# Engineering a minibinder against RNA 2',3'-cyclic phosphodiesterase

The target was RNA 2',3'-cyclic phosphodiesterase from Desulfurobacteriaceae.

Target sequence: MRKRLFVGSFVQIPQEEVKKVRSTIESLKVEGKWVELHNLHFTYRFIGEVEEEKVPQIVQMLRGRLKGVESFPVKFTGLGTFTSNGLPRVLWIGVESQGVYTVKERVDQALMPFGLPPEREFKPHVTLLRIKKLRRRGKLDELVMKMKNHVFLERTEVSVALIESKLTPQGPIYSVVEEFKLG

Starting binder sequence: QFLLDDEDVTAEDFLLRFLDRWFEAQEHPGEGDDAIDSLARIAARIGPEAARAVVRELEEEYSDEDDEGRPVNGAADYFVRHLRRHGLDVPR

Modelled complex:
């Protein structure tokens, strides 16, 4: 039995903030799959499919490497996109924090024994929308620029989670496998 | 056993579920490209009818337009290029 895992943190962006962005995007007739509010999160490390029997060892390594990491401030700010074949496919909220890089480093160290070398790049983000039908790209770009400094949420990060992702016809279901409290 | 549970699922349904996985992977920079190549490899092995079903889905559900409202077939074009890499050339 295999589990699809990642290390991340759920983020409760206020509903009214997401609705404002969504209303603007939908007015452009851009279509796609909006991430449900309770599923909003950012990822430190995607692990992928692993044998269920290895999960306790992953938990043990993560717990050990995250021991002693202090809680830290995070600002969820700005809009951005990732592109594929030159076209925007993912709309996201940025994650501004120095502490996430400490967590990222420790997580990558914990996962090396499982054949997951440290990632070269780390661009933390909270996905809002996976774009299926792109329309009026110039207007989309204007919104992204207009909101590049908008603060959606500020908080103190107090934990890191190991999360299972199950893909269903109705979309992904996320389940917390283990939570690691920060100091 | 996952594959045995899929014995009642058409090859087209299987590929469209894999397409959803590719769509998910686009949130991780670079991972989407690997997934589209894997999808194309599997589709090419199944055959041209299954590959055309994926192309139709991409054209219908993942359509894009430029600022002038003209169609751009980014996702479908991308998949077709990967199909060619795996030895299958389907008409657009």
């Amino acid at each position: 039995m295999r589990k699809r895992l990642f290390v991340g943190s759920f983020v409760q962006i206020p509903q009214e903030e997401v609705k404002k962005v969504r209303s603007t995007i939908e007015s452009l007739k851009v279509e796609g799959k909006w991430v449900e509010l309770h599923n909003l999160h950012f990822t430190y490390r995607f692990i992928g499919e692993v044998e269920e029997e290895k999960v306790p060892q992953i938990v043990q390594m993560l717990r050990g490497r995250l021991k002693g990491v202090e809680s830290f401030p995070v600002k969820f700010t700005g809009l951005g996109t990732f592109t594929s074949n030159g076209l925007p496919r993912v709309l996201w909220i940025g994650v501004e924090s120095q502490g996430v890089y400490t967590v990222k480093e420790r997580v990558d160290q914990a996962l090396m024994p499982f054949g997951l070398p440290p990632e070269r790049e780390f661009k933390p983000h909270v996905t809002l929308l996976r774009i299926k039908k792109l329309r009026r790209r110039g207007k989309l770009d204007e919104l992204v620029m207009k909101m590049k400094n908008h603060v959606f949420l500020e908080r103190t990060e107090v934990s890191v989670a190991l999360i299972e992702s199950k893909l269903t016809p109705q979309g992904p279901i996320y389940s917390v496998v283990e939570e690691f409290k920060l100091g | 056993q996952f594959l045995l549970d899929d014995e009642d699922v058409t090859a087209e349904d299987f590929l469209l579920r894999f397409l959803d996985r590719w769509f998910e992977a686009q949130e991780h920079p670079g991972e989407g490209d690997d997934a589209i190549d894997s999808l194309a490899r599997i589709a090419a092995r199944i055959g041209p009818e299954a590959a055309r079903a994926v192309v139709r889905e991409l054209e219908e559900e993942y359509s894009d337009e430029d600022d002038e409202g003209r169609p751009v077939n980014g996702a479908a074009d991308y998949f077709v290029r990967h199909l060619r890499r795996h030895g299958l050339d389907v008409p657009r």

All structures and binding outcomes described here were predicted by computer rather than measured.

## Helices 1 and 2 and the loop after strand 1

The first variant, R21->K with D67->N, ranked lower than the starting design, which remained the baseline. Binder R21 had formed a salt bridge with target E49, whereas lysine found no lasting partner. N67 preserved the aspartate's hydrogen bonding to the backbone of target R137 and G138, making position 21 the likelier source of the decline.

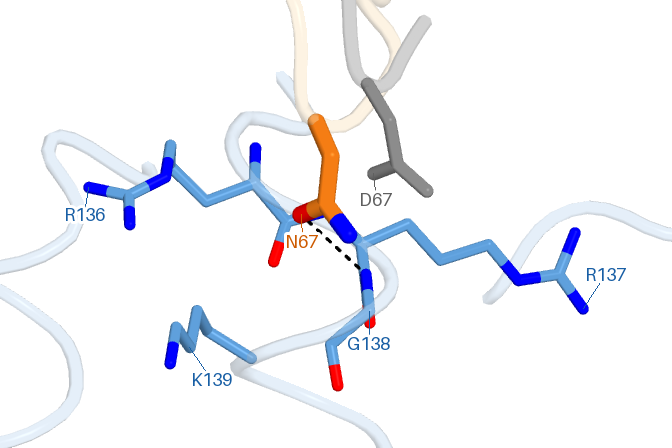
D67->N beside target R137 and G138, with the old side chain in gray, the new one in orange and target residues in blue. Each close-up shows one of several predicted models, with close polar atoms joined by dashes; some don't hold up in repeat predictions, and the text doesn't count them.

Combining D20->F, G32->F, I46->K and V80->L was predicted to be helpful, and this variant became the baseline. Of the new residues, only F32 engaged the target steadily, laying a ring against target S84 and R89 where glycine had no side chain to offer. Aromatic rings pack well against arginine, which may explain the gain, although the substitution was not tested alone. Binder E61 also acquired a salt bridge with target K132.

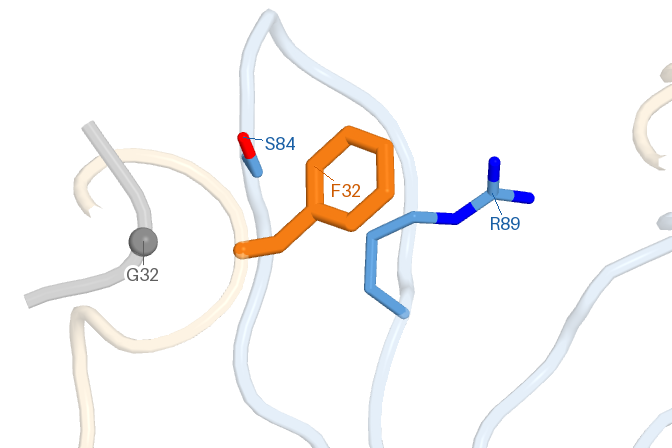
G32->F with target S84 and R89.

## Strand 1 and the end of helix 1

With E31->L and D64->Y, the binder came out far behind the baseline in the prediction. Both substitutions removed salt bridges: loop residue E31 had paired with target R130, and strand residue D64 with target R89. Tyrosine still lay against target L87 and L134, but its hydrogen bond went to the backbone of I131 instead of L134, and the binder shifted. Packing apparently could not compensate for the lost charge pairing.

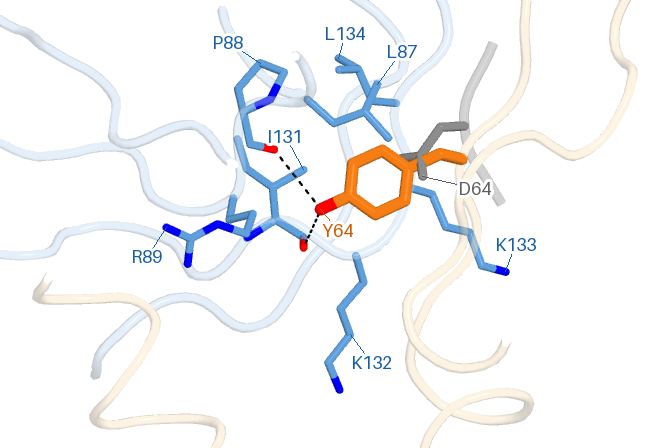
D64->Y among target L87, R89, I131 and L134.

The variant carrying P29->H and S63->Q ranked far lower and was discarded. Histidine maintained the proline's contact with target F82. Binder S63 had paired its backbone with those of target K132 and L134 while hydrogen bonding to R135. Glutamine rested against target K133 but gave up the bonds to L134 and R135, suggesting that the longer side chain disturbed the strand pairing.

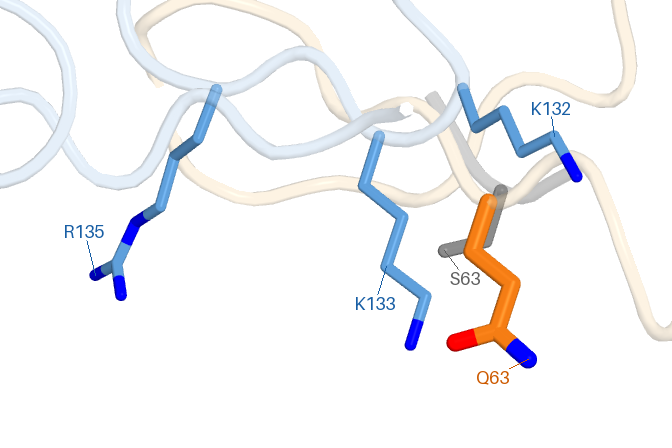
S63->Q with target K132, K133 and R135.

Together, A25->W and Y62->E were predicted to be very harmful. In the baseline, the backbone of A25 in helix 1 hydrogen bonded to target R4, and Y62, just before the strand, lay against target R89 and K132. The variant could not be placed reliably on the target, so crowding by tryptophan and loss of the tyrosine ring were only possible explanations.

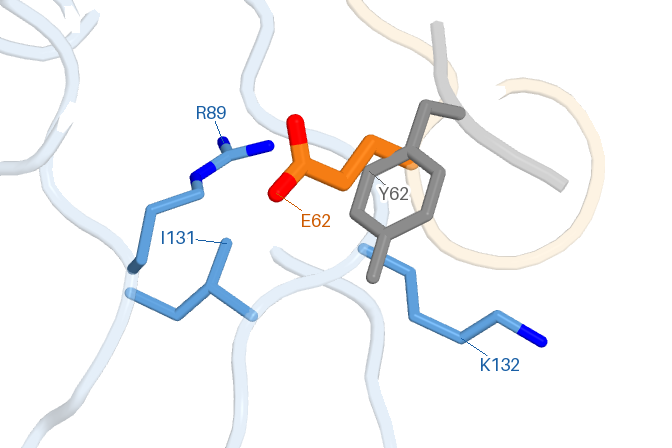
Y62->E near target R89, I131 and K132.

A variant with Q26->W, E27->L, D33->N and D64->N was predicted to bind much worse. Binder E27 had hydrogen bonded to target H41 and T43 and touched F46, whereas leucine only grazed the surface. N33 lost the aspartate's hydrogen bond to target S84, and neutral N64 lost the salt bridge to target R89. The binder moved, and W26 settled against target K33, V35, G171 and P172, but this packing seemed a poor exchange for the polar contacts.

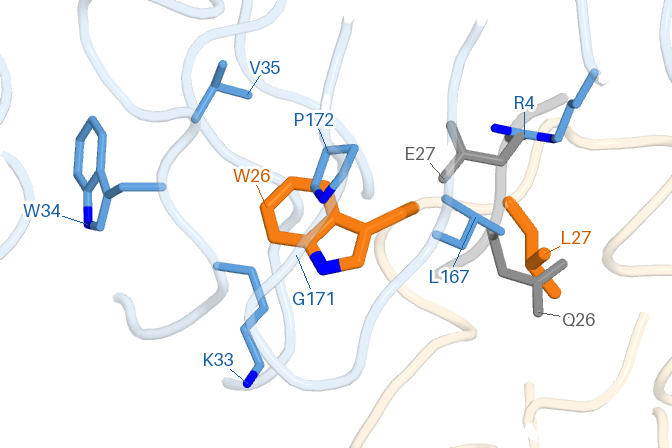
Q26->W and E27->L near target R4, K33, V35 and P172, with the old binder superimposed on the new pose.

The set L15->F, W22->F, S63->D and Y78->F ranked below the baseline. D63 formed a salt bridge with target R135, yet lost its backbone pairing with target L134 as the binder shifted. F78 still touched target N85, and neither F15 nor F22 made a lasting contact. A complementary charge at position 63 may therefore have mattered less than strand geometry.

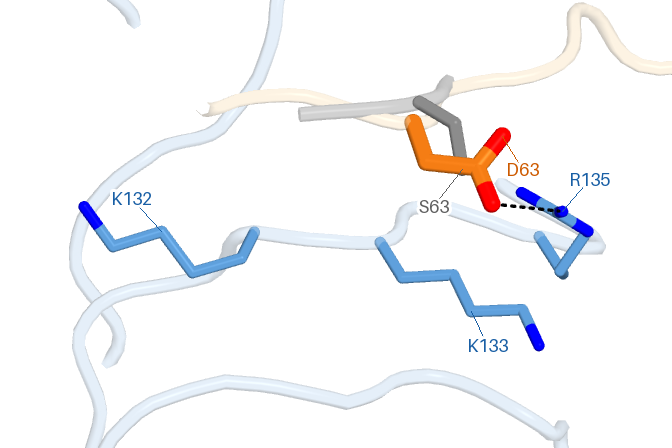
S63->D with target K132, K133 and R135.

## The helices and their adjoining loops

Introducing E24->A, E27->D, Y62->W and Y78->E put the design far behind in the prediction, with no dependable binding arrangement. The shorter aspartate might have failed to reach target H41 and T43, while the tyrosine replacements could have upset packing against target R89, K132 and N85. Binder E24 had bonded to target R130 through its backbone, which alanine could in principle also do.

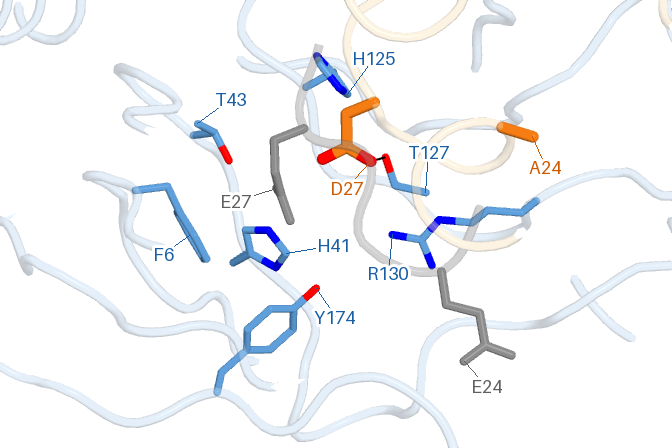
E27->D and E24->A near target H41, T43, H125 and R130.

The combination K46->V, D64->Y, V72->D and Y78->L ranked far lower. Binder D64 and V72 had both rested against target L87, and Y78 in helix 4 against target N85, while K46 had no regular partner. No trustworthy complex emerged. Plausibly, the variant suffered from removing an acid beside target R89 and adding one beside a hydrophobic leucine.

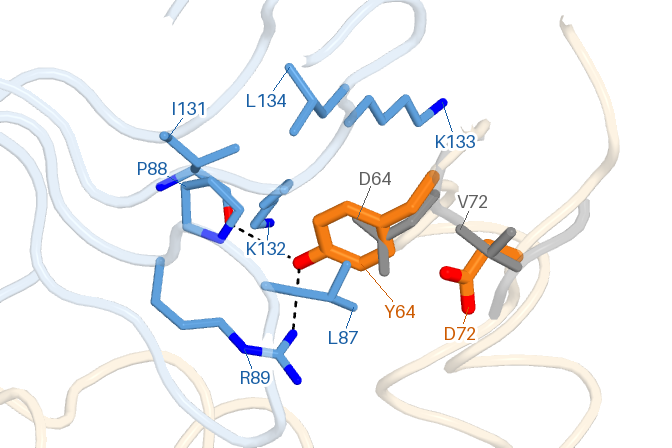
D64->Y and V72->D near target L87, R89 and L134.

For E24->W, E27->M, F32->T and E65->Q, predicted binding was much worse, and the binder's placement became uncertain. The substitutions removed the hydrogen-bonding carboxylate of E27, the F32 ring that met target S84 and R89, and the charge with which E65 paired to target R135. Any of these losses, or the bulk of W24, could have contributed.

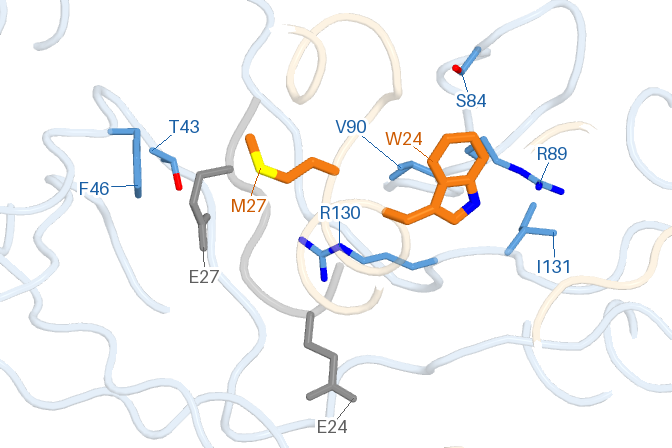
E27->M and E24->W near target T43, F46 and R130, with the variant superimposed on the baseline pose.

Next, E31->M, F32->Y, E57->R and S63->V were jointly predicted to be harmful. Y32 packed as phenylalanine had, and position 57 stayed out of steady contact. Methionine, however, lost the salt bridge to target R130. Valine preserved the strand pairing but only packed against target R135, where serine had hydrogen bonded, and neighboring D64 lost its hold on target L134. These losses offered the likeliest explanation.

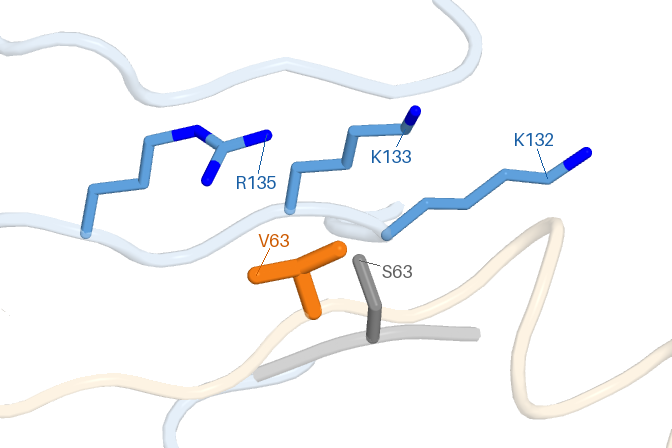
S63->V with target K132, K133 and R135.

The variant bearing A25->Y, P29->I, E31->W and G74->L ranked far below the baseline. Every substitution added bulk near the target: A25 had bonded to target R4, P29 had met target F82, E31 had paired with target R130, and G74 had brushed target N85. Crowding or altered loop shapes were conceivable causes, but the modelled complex was too uncertain to tell.

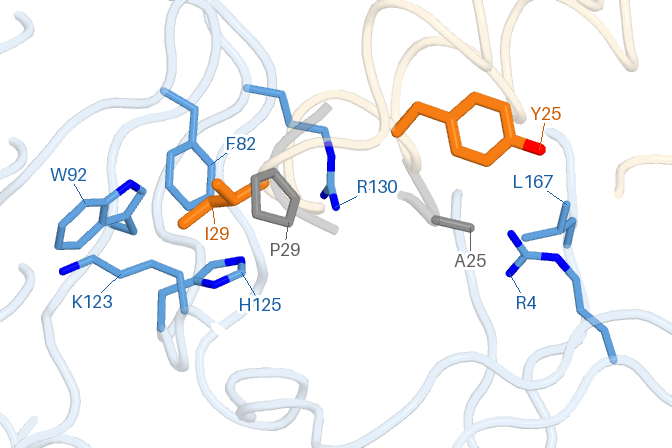
A25->Y and P29->I near target R4 and F82, with the variant overlaid on the baseline pose.

## The amino terminus, helix 1 and strand 1

Pairing L3->P with E27->R was predicted to be very harmful, and the baseline was retained. Binder L3 had touched target E49. At position 27, a long positive side chain replaced the acid that had bonded to target H41 and T43. Repulsion from nearby target R130 was a reasonable inference, though no reliable structure was available to support it.

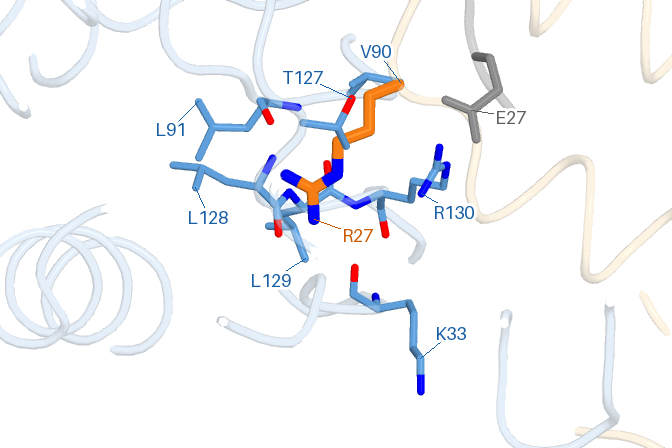
E27->R near target V90, T127 and R130, with the variant overlaid on the baseline pose.

With F23->D and S38->A, the design came out ahead in the prediction and became the baseline. D23 in helix 1 kept the backbone hydrogen bond to target R130, packed against that residue and added a salt bridge with target K132. The binder shifted, bringing L16 against target L167, T168 and P169, while F32 left target R89. Position 38 made no persistent contact before or after, so the acid between basic residues was the more plausible contributor, although its effect was not isolated.

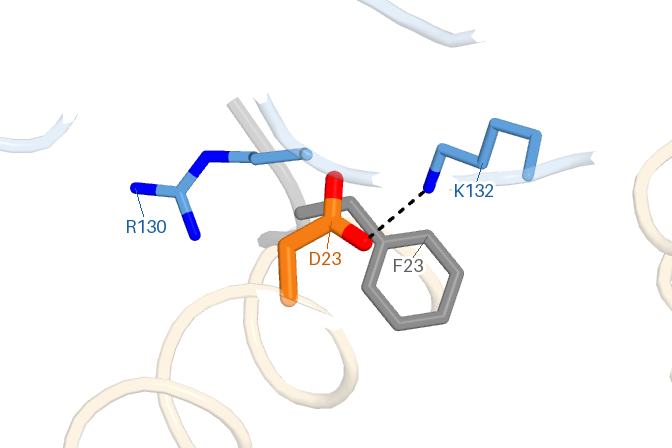
F23->D with target R130 and K132.

Against this baseline, F2->K with D64->Y ranked far lower. Binder F2 had nestled against target R4, E49 and L167, whereas lysine held none of them. Tyrosine again gave up the salt bridge with target R89 and bonded to the backbone of target I131 instead of L134. Either substitution could have caused the drop.

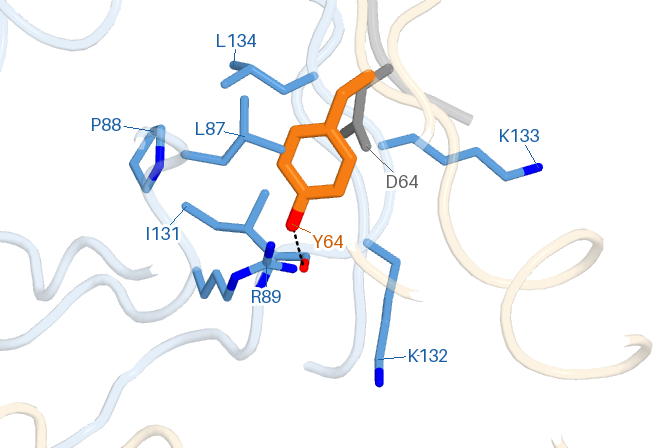
D64->Y beside target L87, R89, I131 and L134.

## The whole interface

The best design carried D20->F, F23->D, G32->F, S38->A, I46->K and V80->L. It ranked far higher than the start, and its interface was predicted with confidence.

Final binder sequence: QFLLDDEDVTAEDFLLRFLFRWDEAQEHPGEFDDAIDALARIAARKGPEAARAVVRELEEEYSDEDDEGRPVNGAADYFLRHLRRHGLDVPR

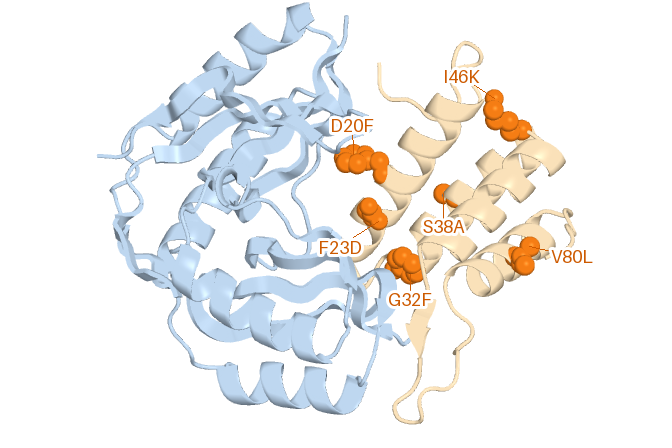
The final complex, with the target in pale blue, the binder in pale orange and side chains that differ from the start as orange spheres.

The predictions favored well-placed acids facing the target's basic residues. In the best design, binder D23 and E61 paired with target K132, E24 with target R4, E27 with target R130, D64 with target R89, and E65 with target R135. E27 also hydrogen bonded to target H125 and T127. Along strand 1, a small polar serine at position 63 combined backbone pairing to target K132 and L134 with hydrogen bonding to R135.

Around these polar contacts, the favored design used hydrophobic and aromatic side chains. Binder F2, L16 and F20 gathered around target L167, P29 met target F82, and F32 met target S84. Y62 lay against target R89 and K132, V72 against target L87, and Y78 against target N85.

Because substitutions always came in groups, preferences at single positions remained inferences. The predictions most consistently disfavored variants that replaced E27, E31, S63 or D64, exchanged Y62 or Y78, or put a large aromatic residue in place of A25.